Scientist: The target is the archaeal H/ACA RNA-protein complex protein Gar1: MLVLGKVIRVTREGRLIVKARAVPKLGADVYDSAANLVGLVYDIIGPVSSPYVVVKVTSPRIRKPHYLLNRLLYATEVARRLRGVRR

The starting nanobody, numbered sequentially along its chain, is: QVKLEESGGGLVQAGGSLRLSCAASGSTSPIIVMGWFRQAPGKEREFVADINLIFSNKYYADSVKGRFTIYRDNYKNTVYLQMNSLKPEDTAVYYCNAIVAGLSSQYWGQGTQVTVSS

Co-folded model of the target and the binder:
């Protein structure tokens, strides 16, 4: 797994914005520091020099993801299929 | 897609034990988490316990910690919930949940009733 970065914001939709320390693959599974599943990499946004990762929370036991603010998240290096077949 | 079949529910006196089972079939993608939620009448569904099938770590709700144990079968997509020292407040329908890799693919069982009499 790679160190994704710290959670800096939770959106109104309950997604996590992570200040990226490394650029993951879209659809990669995302874990907290205790190896609990949080969700998946939904999008990568911002400038190339300072990217941010949008994490979609998929774990049903996470109701209020705000407890993850300022925490490090981790991503698998193998992408899951998010948008169908690549060319 | 994935089908989840729960079993092992029933009626038991307070202080007793039950073991729930959940068998998963039909998955075309790896199942990464399996676990249990419960819902009492008129209440919201609440988390009970889960196990990560990749890293083998377990997590428990505070209300069941020390009384319930989740574990997996080493050879098939089956998880168990051993419930000891049962209390009337554990009375609920228990639902198995599975999280499959990919586009937020969650699957739920039909539920099994657990009734703890005083």
């Amino acid at each position: 797994m790679l160190v994704l970065g710290k959670v800096i914001r939770v959106t109104r939709e309950g997604r996590l914005i992570v200040k990226a320390r490394a650029v993951p693959k879209l659809g990669a599974d995302v874990y907290d520091s205790a190896a609990n599943l949080v969700g998946l990499v939904y999008d990568i946004i911002g400038p190339v020099s300072s990217p941010y990762v949008v994490v979609k929370v998929t774990s049903p036991r996470i109701r209020k993801p705000h407890y993850l603010l300022n925490r490090l998240l981790y991503a698998t290096e193998v992408a899951r299929r998010l948008r169908g077949v690549r060319r | 897609q994935v089908k989840l079949e729960e079993s092992g529910g029933g009626l038991v006196q307070a202080g007793g034990s039950l073991r729930l089972s959940c068998a998963a079939s039909g998955s075309t993608s790896p199942i990464i988490v399996m676990g249990w939620f419960r819902q009492a009448p008129g209440k919201e569904r609440e988390f009970v316990a889960d196990i990560n099938l990749i890293f083998s770590n377990k997590y428990y709700a505070d209300s069941v910690k020390g009384r319930f144990t989740i574990y997996r079968d080493n050879y098939k997509n089956t998880v168990y919930l051993q419930m000891n020292s049962l209390k009337p407040e554990d009375t609920a329908v228990y639902y198995c949940n599975a999280i499959v890799a990919g586009l937020s693919s969650q699957y739920w069982g039909q539920g099994t009733q657990v009734t703890v009499s005083s």

Colleague: All the structures and effects on binding here come from a model's predictions, with nothing measured.

Scientist: What does I32Y+N57W+A101W do, with a mutation in each CDR?

Colleague: Predicted binding is greatly reduced. In the starting design, our baseline, binder I32 rests against target L37, N57 hydrogen-bonds to target N36 and the A35 backbone, and A101 grazes target D29 and R80. With the aromatics, no reliable binding mode emerges. Crowding is plausible, but no single mutation can be blamed.

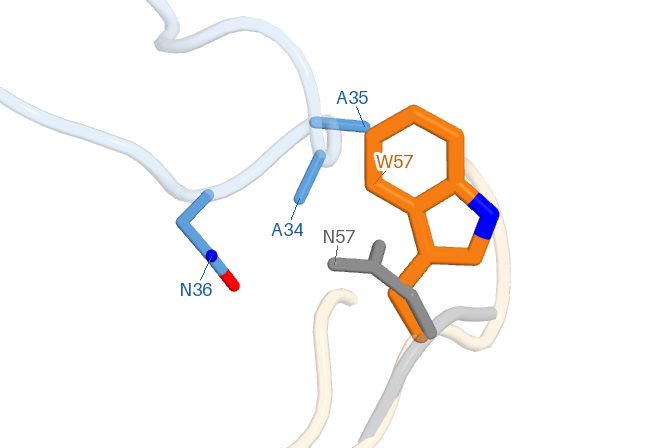
N57W near target A34, A35 and N36, overlaid on the baseline pose, with the old side chain gray, the new one orange and target residues blue. The close-ups each come from a single predicted structure, whose polar contacts are dashed; some don't hold up in repeat predictions, and the text doesn't count them.

Scientist: And N52V, in CDR2?

Colleague: It is a poorer predicted binder. The asparagine only brushes target Y31 and A35. Valine sits more firmly against Y31, but binder N57 loses its hydrogen bond to the A35 backbone. The branched side chain may shift the loop enough to cost more than it gains.

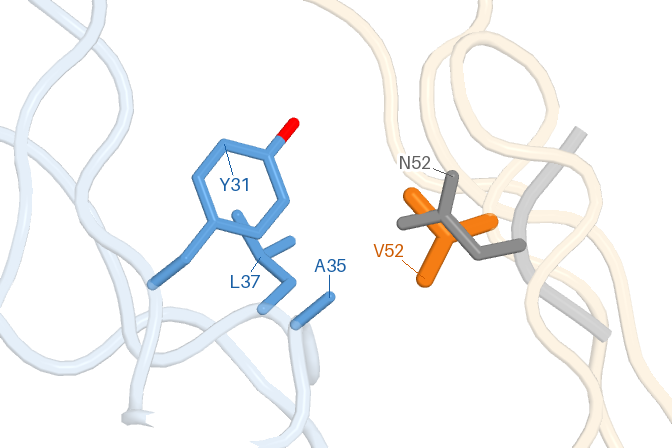
N52V with target Y31, A35 and L37.

Scientist: What about N52F at the same position?

Colleague: That is expected to be a much weaker binder, and the model cannot settle on a placement. A ring may not fit beside target Y31 and A35. Neither hydrophobic replacement improves on the small polar residue.

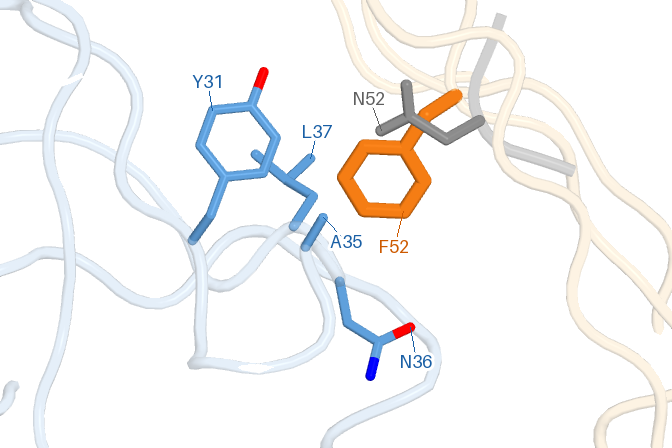
N52F with target Y31, A35, N36 and L37.

Scientist: How does N57M fare, further along CDR2?

Colleague: Predicted binding is reduced, and the pose becomes uncertain. Methionine lacks the amide that hydrogen-bonds to target A35 and N36, which suggests that this loop needs a polar partner.

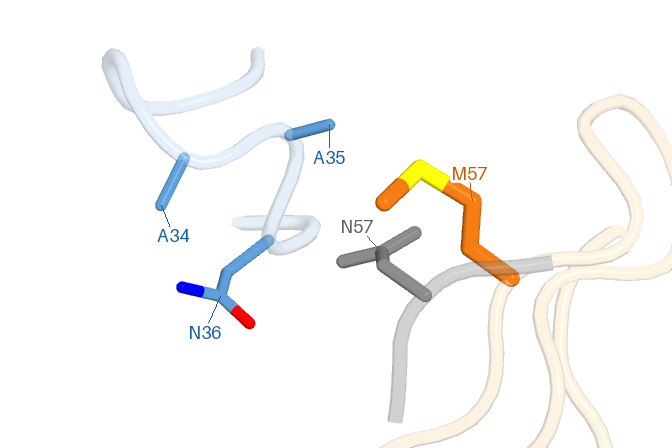
N57M with target A34, A35 and N36.

Scientist: What happens with A101R, in CDR3?

Colleague: It is a better predicted binder and becomes the baseline. Alanine hardly reaches target D29, whereas the long, positive arginine forms a salt bridge with it. Other contacts appear too: binder I32 meets target D29, F55 meets target T76, and I99 meets target T58. The charge pair may help seat the surrounding loops.

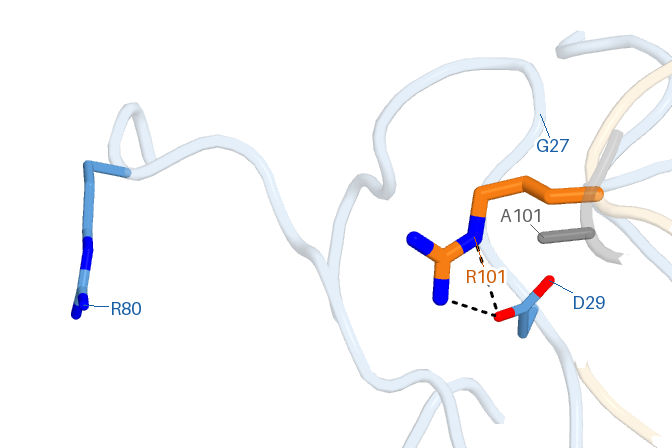
A101R with target G27, D29 and R80.

Scientist: From there, what about I32V+V33T+F55V, in CDR1 and CDR2?

Colleague: Predicted binding drops sharply, with no dependable pose. In the baseline, binder I32 and V33 lie against target L37, and F55 covers target M1, Y31 and T76. Shrinking two side chains and making another polar may remove too much hydrophobic contact, though their shares can't be separated.

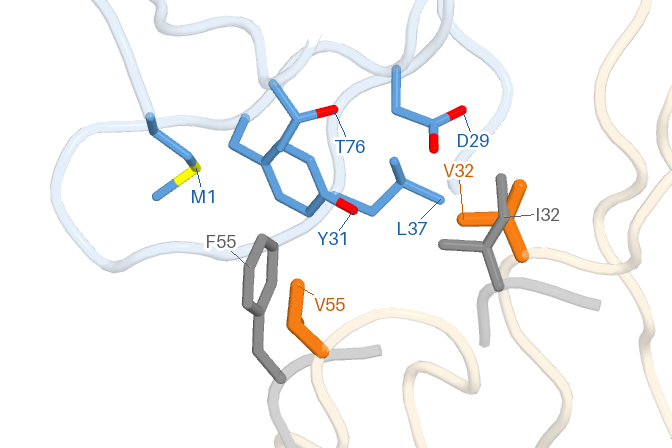
I32V and F55V with target M1, D29, Y31, L37 and T76.

Scientist: And V33Y alone?

Colleague: We get a far poorer predicted binder. Valine fits against target L37, while the tyrosine variant has no convincing placement. There is probably too little room for a ring.

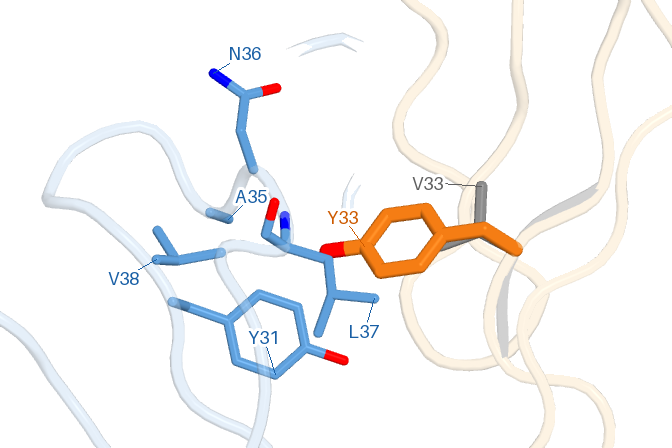
V33Y near target Y31, A35 and L37, overlaid on the baseline pose.

Scientist: What does N97A do, at the start of CDR3?

Colleague: It is expected to be a much weaker binder, and its pose is unresolved. The asparagine makes only glancing contact with target P60, so the contacts don't explain so large a loss. It might support the shape of CDR3.

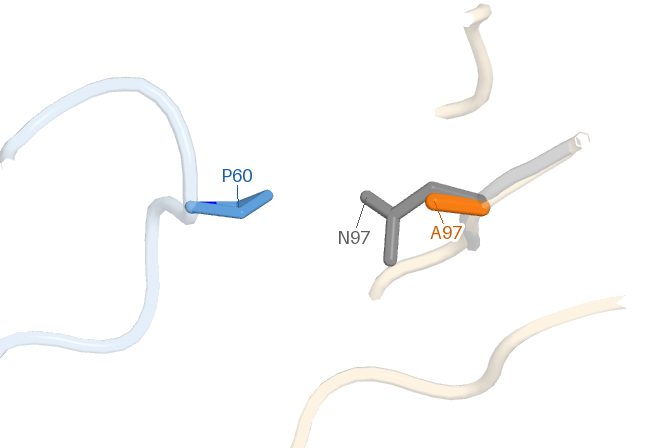
N97A near target P60, overlaid on the baseline pose.

Scientist: How about I99Q, in the same loop?

Colleague: Predicted binding is essentially unchanged, so the baseline stays. Isoleucine touches target L37, T58, S59 and P60, and glutamine keeps L37 and P60. Those seem to be the contacts that matter, and glutamine's methylene groups may be enough to supply them.

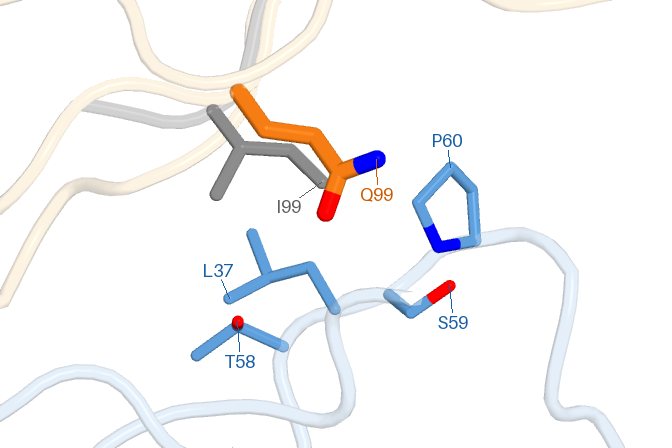
I99Q with target L37, T58, S59 and P60.

Scientist: Back in CDR1, what comes of I32A?

Colleague: Predicted binding is strongly reduced. Isoleucine spans target D29 and L37, but alanine merely grazes D29. CDR3 also rearranges: binder R101 gains a salt bridge to target E77 and S104 a hydrogen bond to target K56, while I99 and L103 lose contacts. The new polar links apparently don't make up for the lost packing.

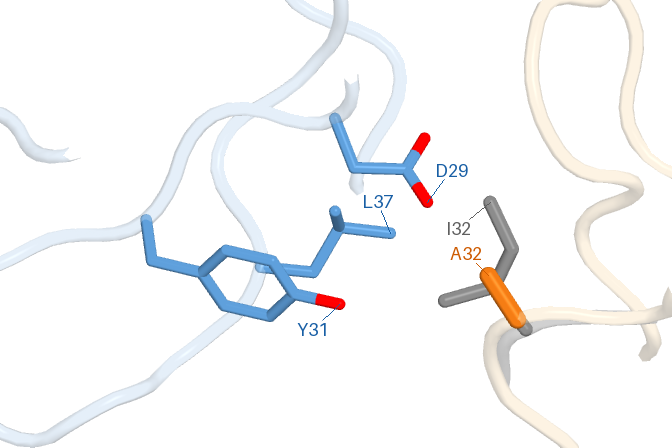
I32A with target D29, Y31 and L37.

Scientist: What about V33I+Y59I+R101L, across all three CDRs?

Colleague: That is a much poorer predicted binder, which the model cannot place reliably. Leucine can't keep binder R101's salt bridge to target D29, Y59 gives up its ring against target R61, and position 33 grows beside target L37. Any of these could contribute.

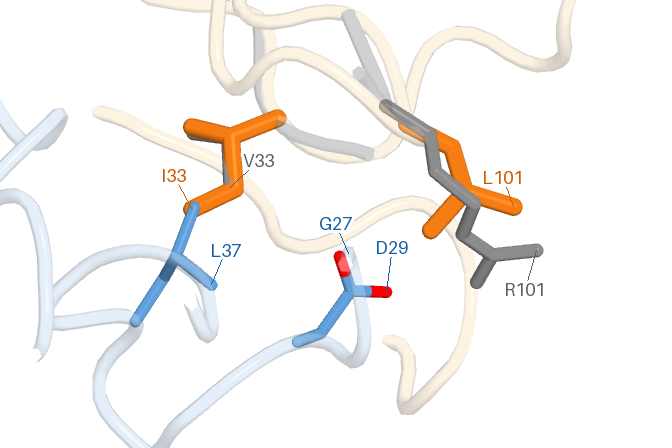
R101L and V33I near target G27, D29 and L37, overlaid on the baseline pose.

Scientist: And I32A+S105Y+Q106D, in CDR1 and CDR3?

Colleague: Predicted binding falls steeply, leaving no trustworthy pose. In the baseline, binder S105 touches target T58, while Q106 hydrogen-bonds to that residue's backbone and lies against target P60. Since I32A is very damaging alone, this step says little about the other two mutations.

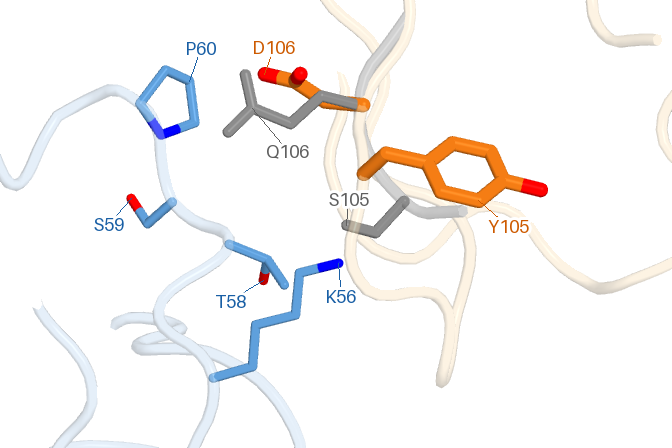
Q106D and S105Y near target K56, T58, S59 and P60, overlaid on the baseline pose.

Scientist: What does I54V+N57P+L103S give, in CDR2 and CDR3?

Colleague: It is expected to be a weaker binder. Binder position 54 loses its faint contact with target Y31, and proline can't donate N57's hydrogen bond to target A35. Position 103 gives up target Y42 and a backbone hydrogen bond to K56. Binder S104 now meets target K56, but R101's salt bridge to D29 goes. This step alone can't assign the loss.

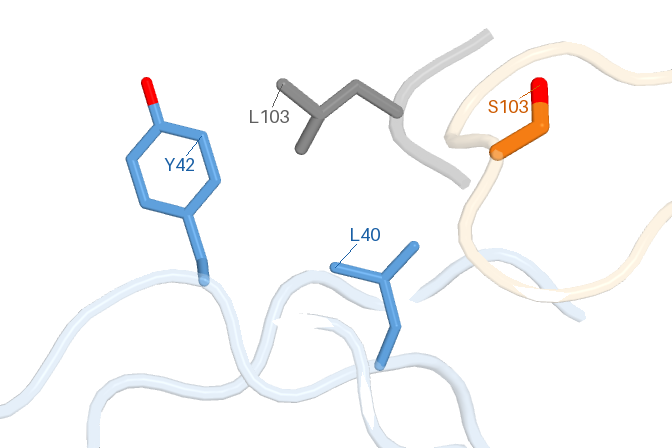
L103S, within the triple variant, with target L40 and Y42.

Scientist: And L103S by itself?

Colleague: Predicted binding is improved, making this the new baseline. Serine again gives up target Y42 and K56, only skimming L40 and T58, and binder I99 and S105 come off target T58. In return, the binder's G102 backbone hydrogen-bonds to target D29, and S104 settles against target K56. The smaller residue seems to let CDR3 sit more favorably.

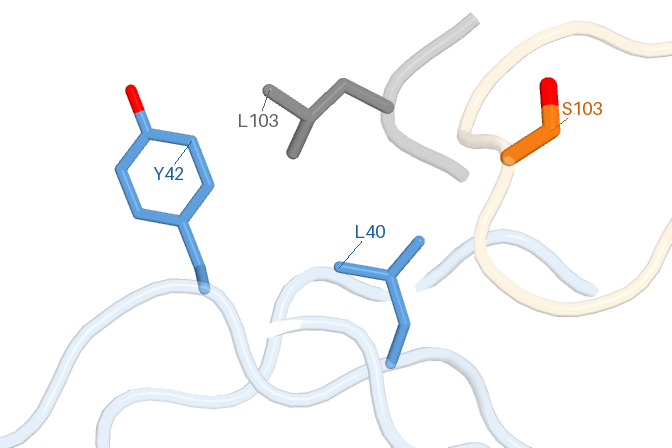
L103S with target L40 and Y42.

Scientist: What if N57P is added to that?

Colleague: The result is a far poorer predicted binder. Proline loses the hydrogen bond to the target's A35 backbone and hardly touches that residue. Binder Y59 picks up target A34 and N36, and I99 reaches target S59, without making up the loss. As with methionine, the missing amide is a likely cause, and proline may also distort CDR2.

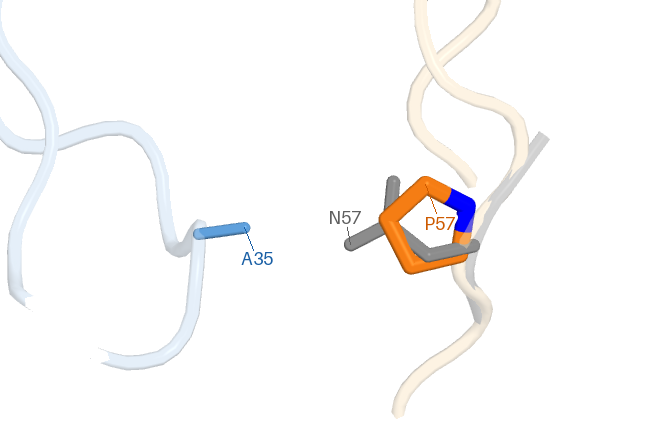
N57P with target A35, the old binder overlaid on the new pose.

Scientist: How does N52S+R101Y+S104F do, in CDR2 and CDR3?

Colleague: Predicted binding is much reduced, with no clear binding mode. In this baseline, binder N52 hydrogen-bonds to target Y31, R101 only lightly touches target D29, and S104 rests on target K56. Serine may be too short and the rings too bulky, but none is isolated here.

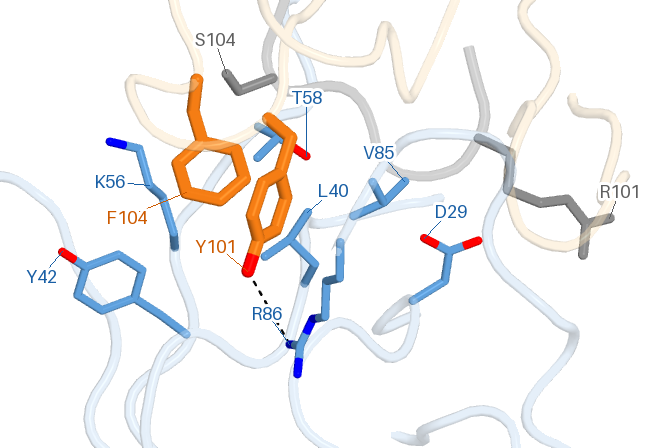
S104F and R101Y with target D29, L40, Y42, K56 and T58.

Scientist: What about K58T, in the binder's CDR2?

Colleague: Predicted binding stays about level, and the baseline stands. Neither lysine nor threonine makes lasting contact with the target, which probably explains the tolerance.

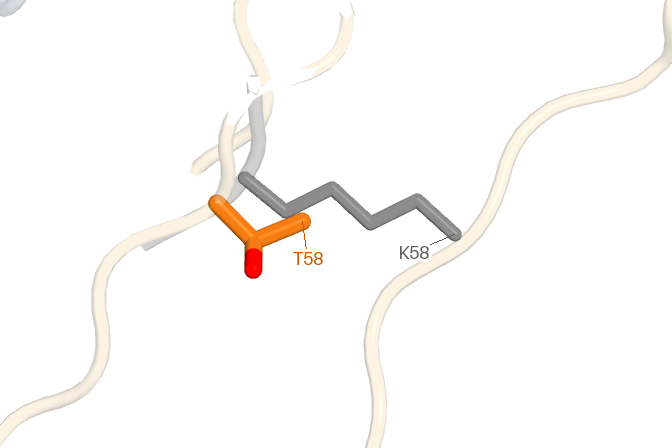
K58T in the binder, with no target residue near enough to draw.

Scientist: And I32W, in CDR1?

Colleague: It is expected to be a far weaker binder, and no credible pose forms. Tryptophan probably overfills the space that isoleucine occupies by target D29 and L37. With alanine also faring badly, the position appears to need a closely matched size.

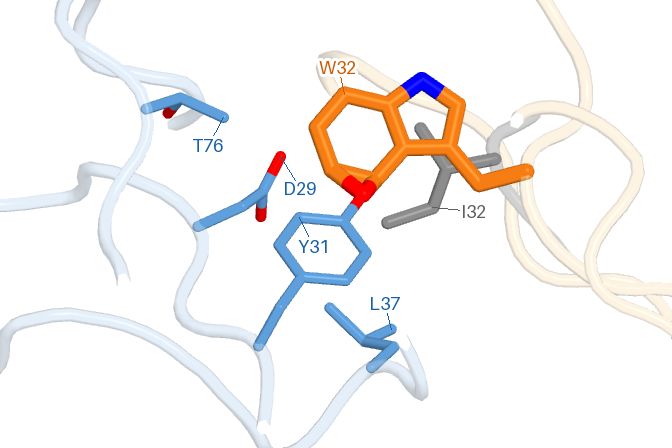
I32W with target D29, Y31, L37 and T76.

Scientist: What does V33T+F55L+I99V do, with a mutation in each CDR?

Colleague: It is a better predicted binder and takes over as the baseline. Threonine, shaped much like valine, stays against target L37. Leucine keeps target Y31 but releases M1 and T76, and binder V99 holds target L37 and P60. Binder N97 now packs against target P60, while G102's hydrogen bond to D29 is lost. The compact side chains may allow a closer fit, though none can be credited alone.

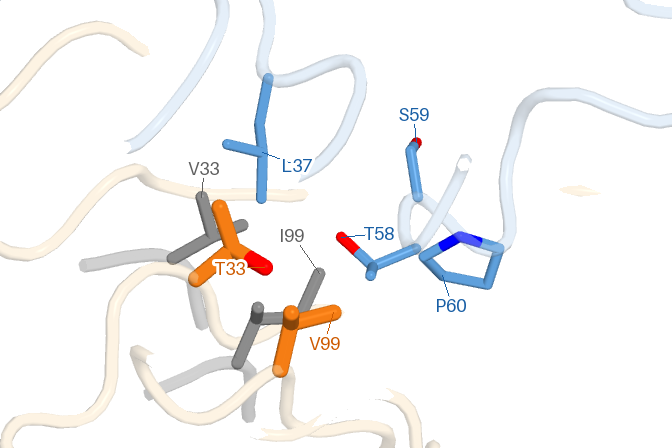
I99V and V33T with target L37, T58, S59 and P60.

Scientist: Which design comes out best overall?

Colleague: That one, carrying V33T+F55L+I99V+A101R+L103S. It is a far better predicted binder than the start, with a confidently modelled interface. Its sequence is: QVKLEESGGGLVQAGGSLRLSCAASGSTSPIITMGWFRQAPGKEREFVADINLILSNKYYADSVKGRFTIYRDNYKNTVYLQMNSLKPEDTAVYYCNAVVRGSSSQYWGQGTQVTVSS

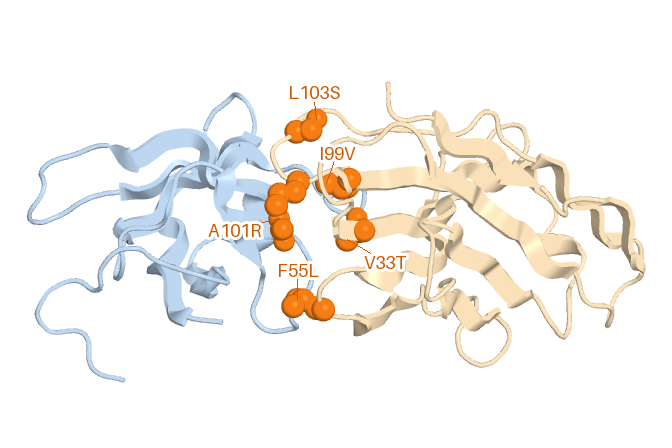
The final complex, with the target pale blue, the binder pale orange and side chains that differ from the start as orange spheres.

Scientist: So what does this target want from a binder?

Colleague: The predictions favor compact side chains around target L37 and P60: isoleucine at binder 32, valine or threonine at 33, and a modestly sized residue at 99. Leucine at 55 serves against target Y31.

They also favor well-placed polar partners. Binder R101 pairs with target D29, N52 hydrogen-bonds to target Y31, N57 to the target's A35 backbone, and S104 to target K56. Serine is preferred to leucine at binder 103, and N97 is worth keeping beside target P60.

In the model, binder D50 and E44 form salt bridges with target R61 and R63 respectively, while binder F37, F47, Y59 and W108 cover target P60 and R61. These contacts appear in both the starting and final designs, though none is tested by a single mutation.

The predictions argue against large rings at binder 32, 33 and 52, alanine at 32 or 97, and giving up the amide at 57.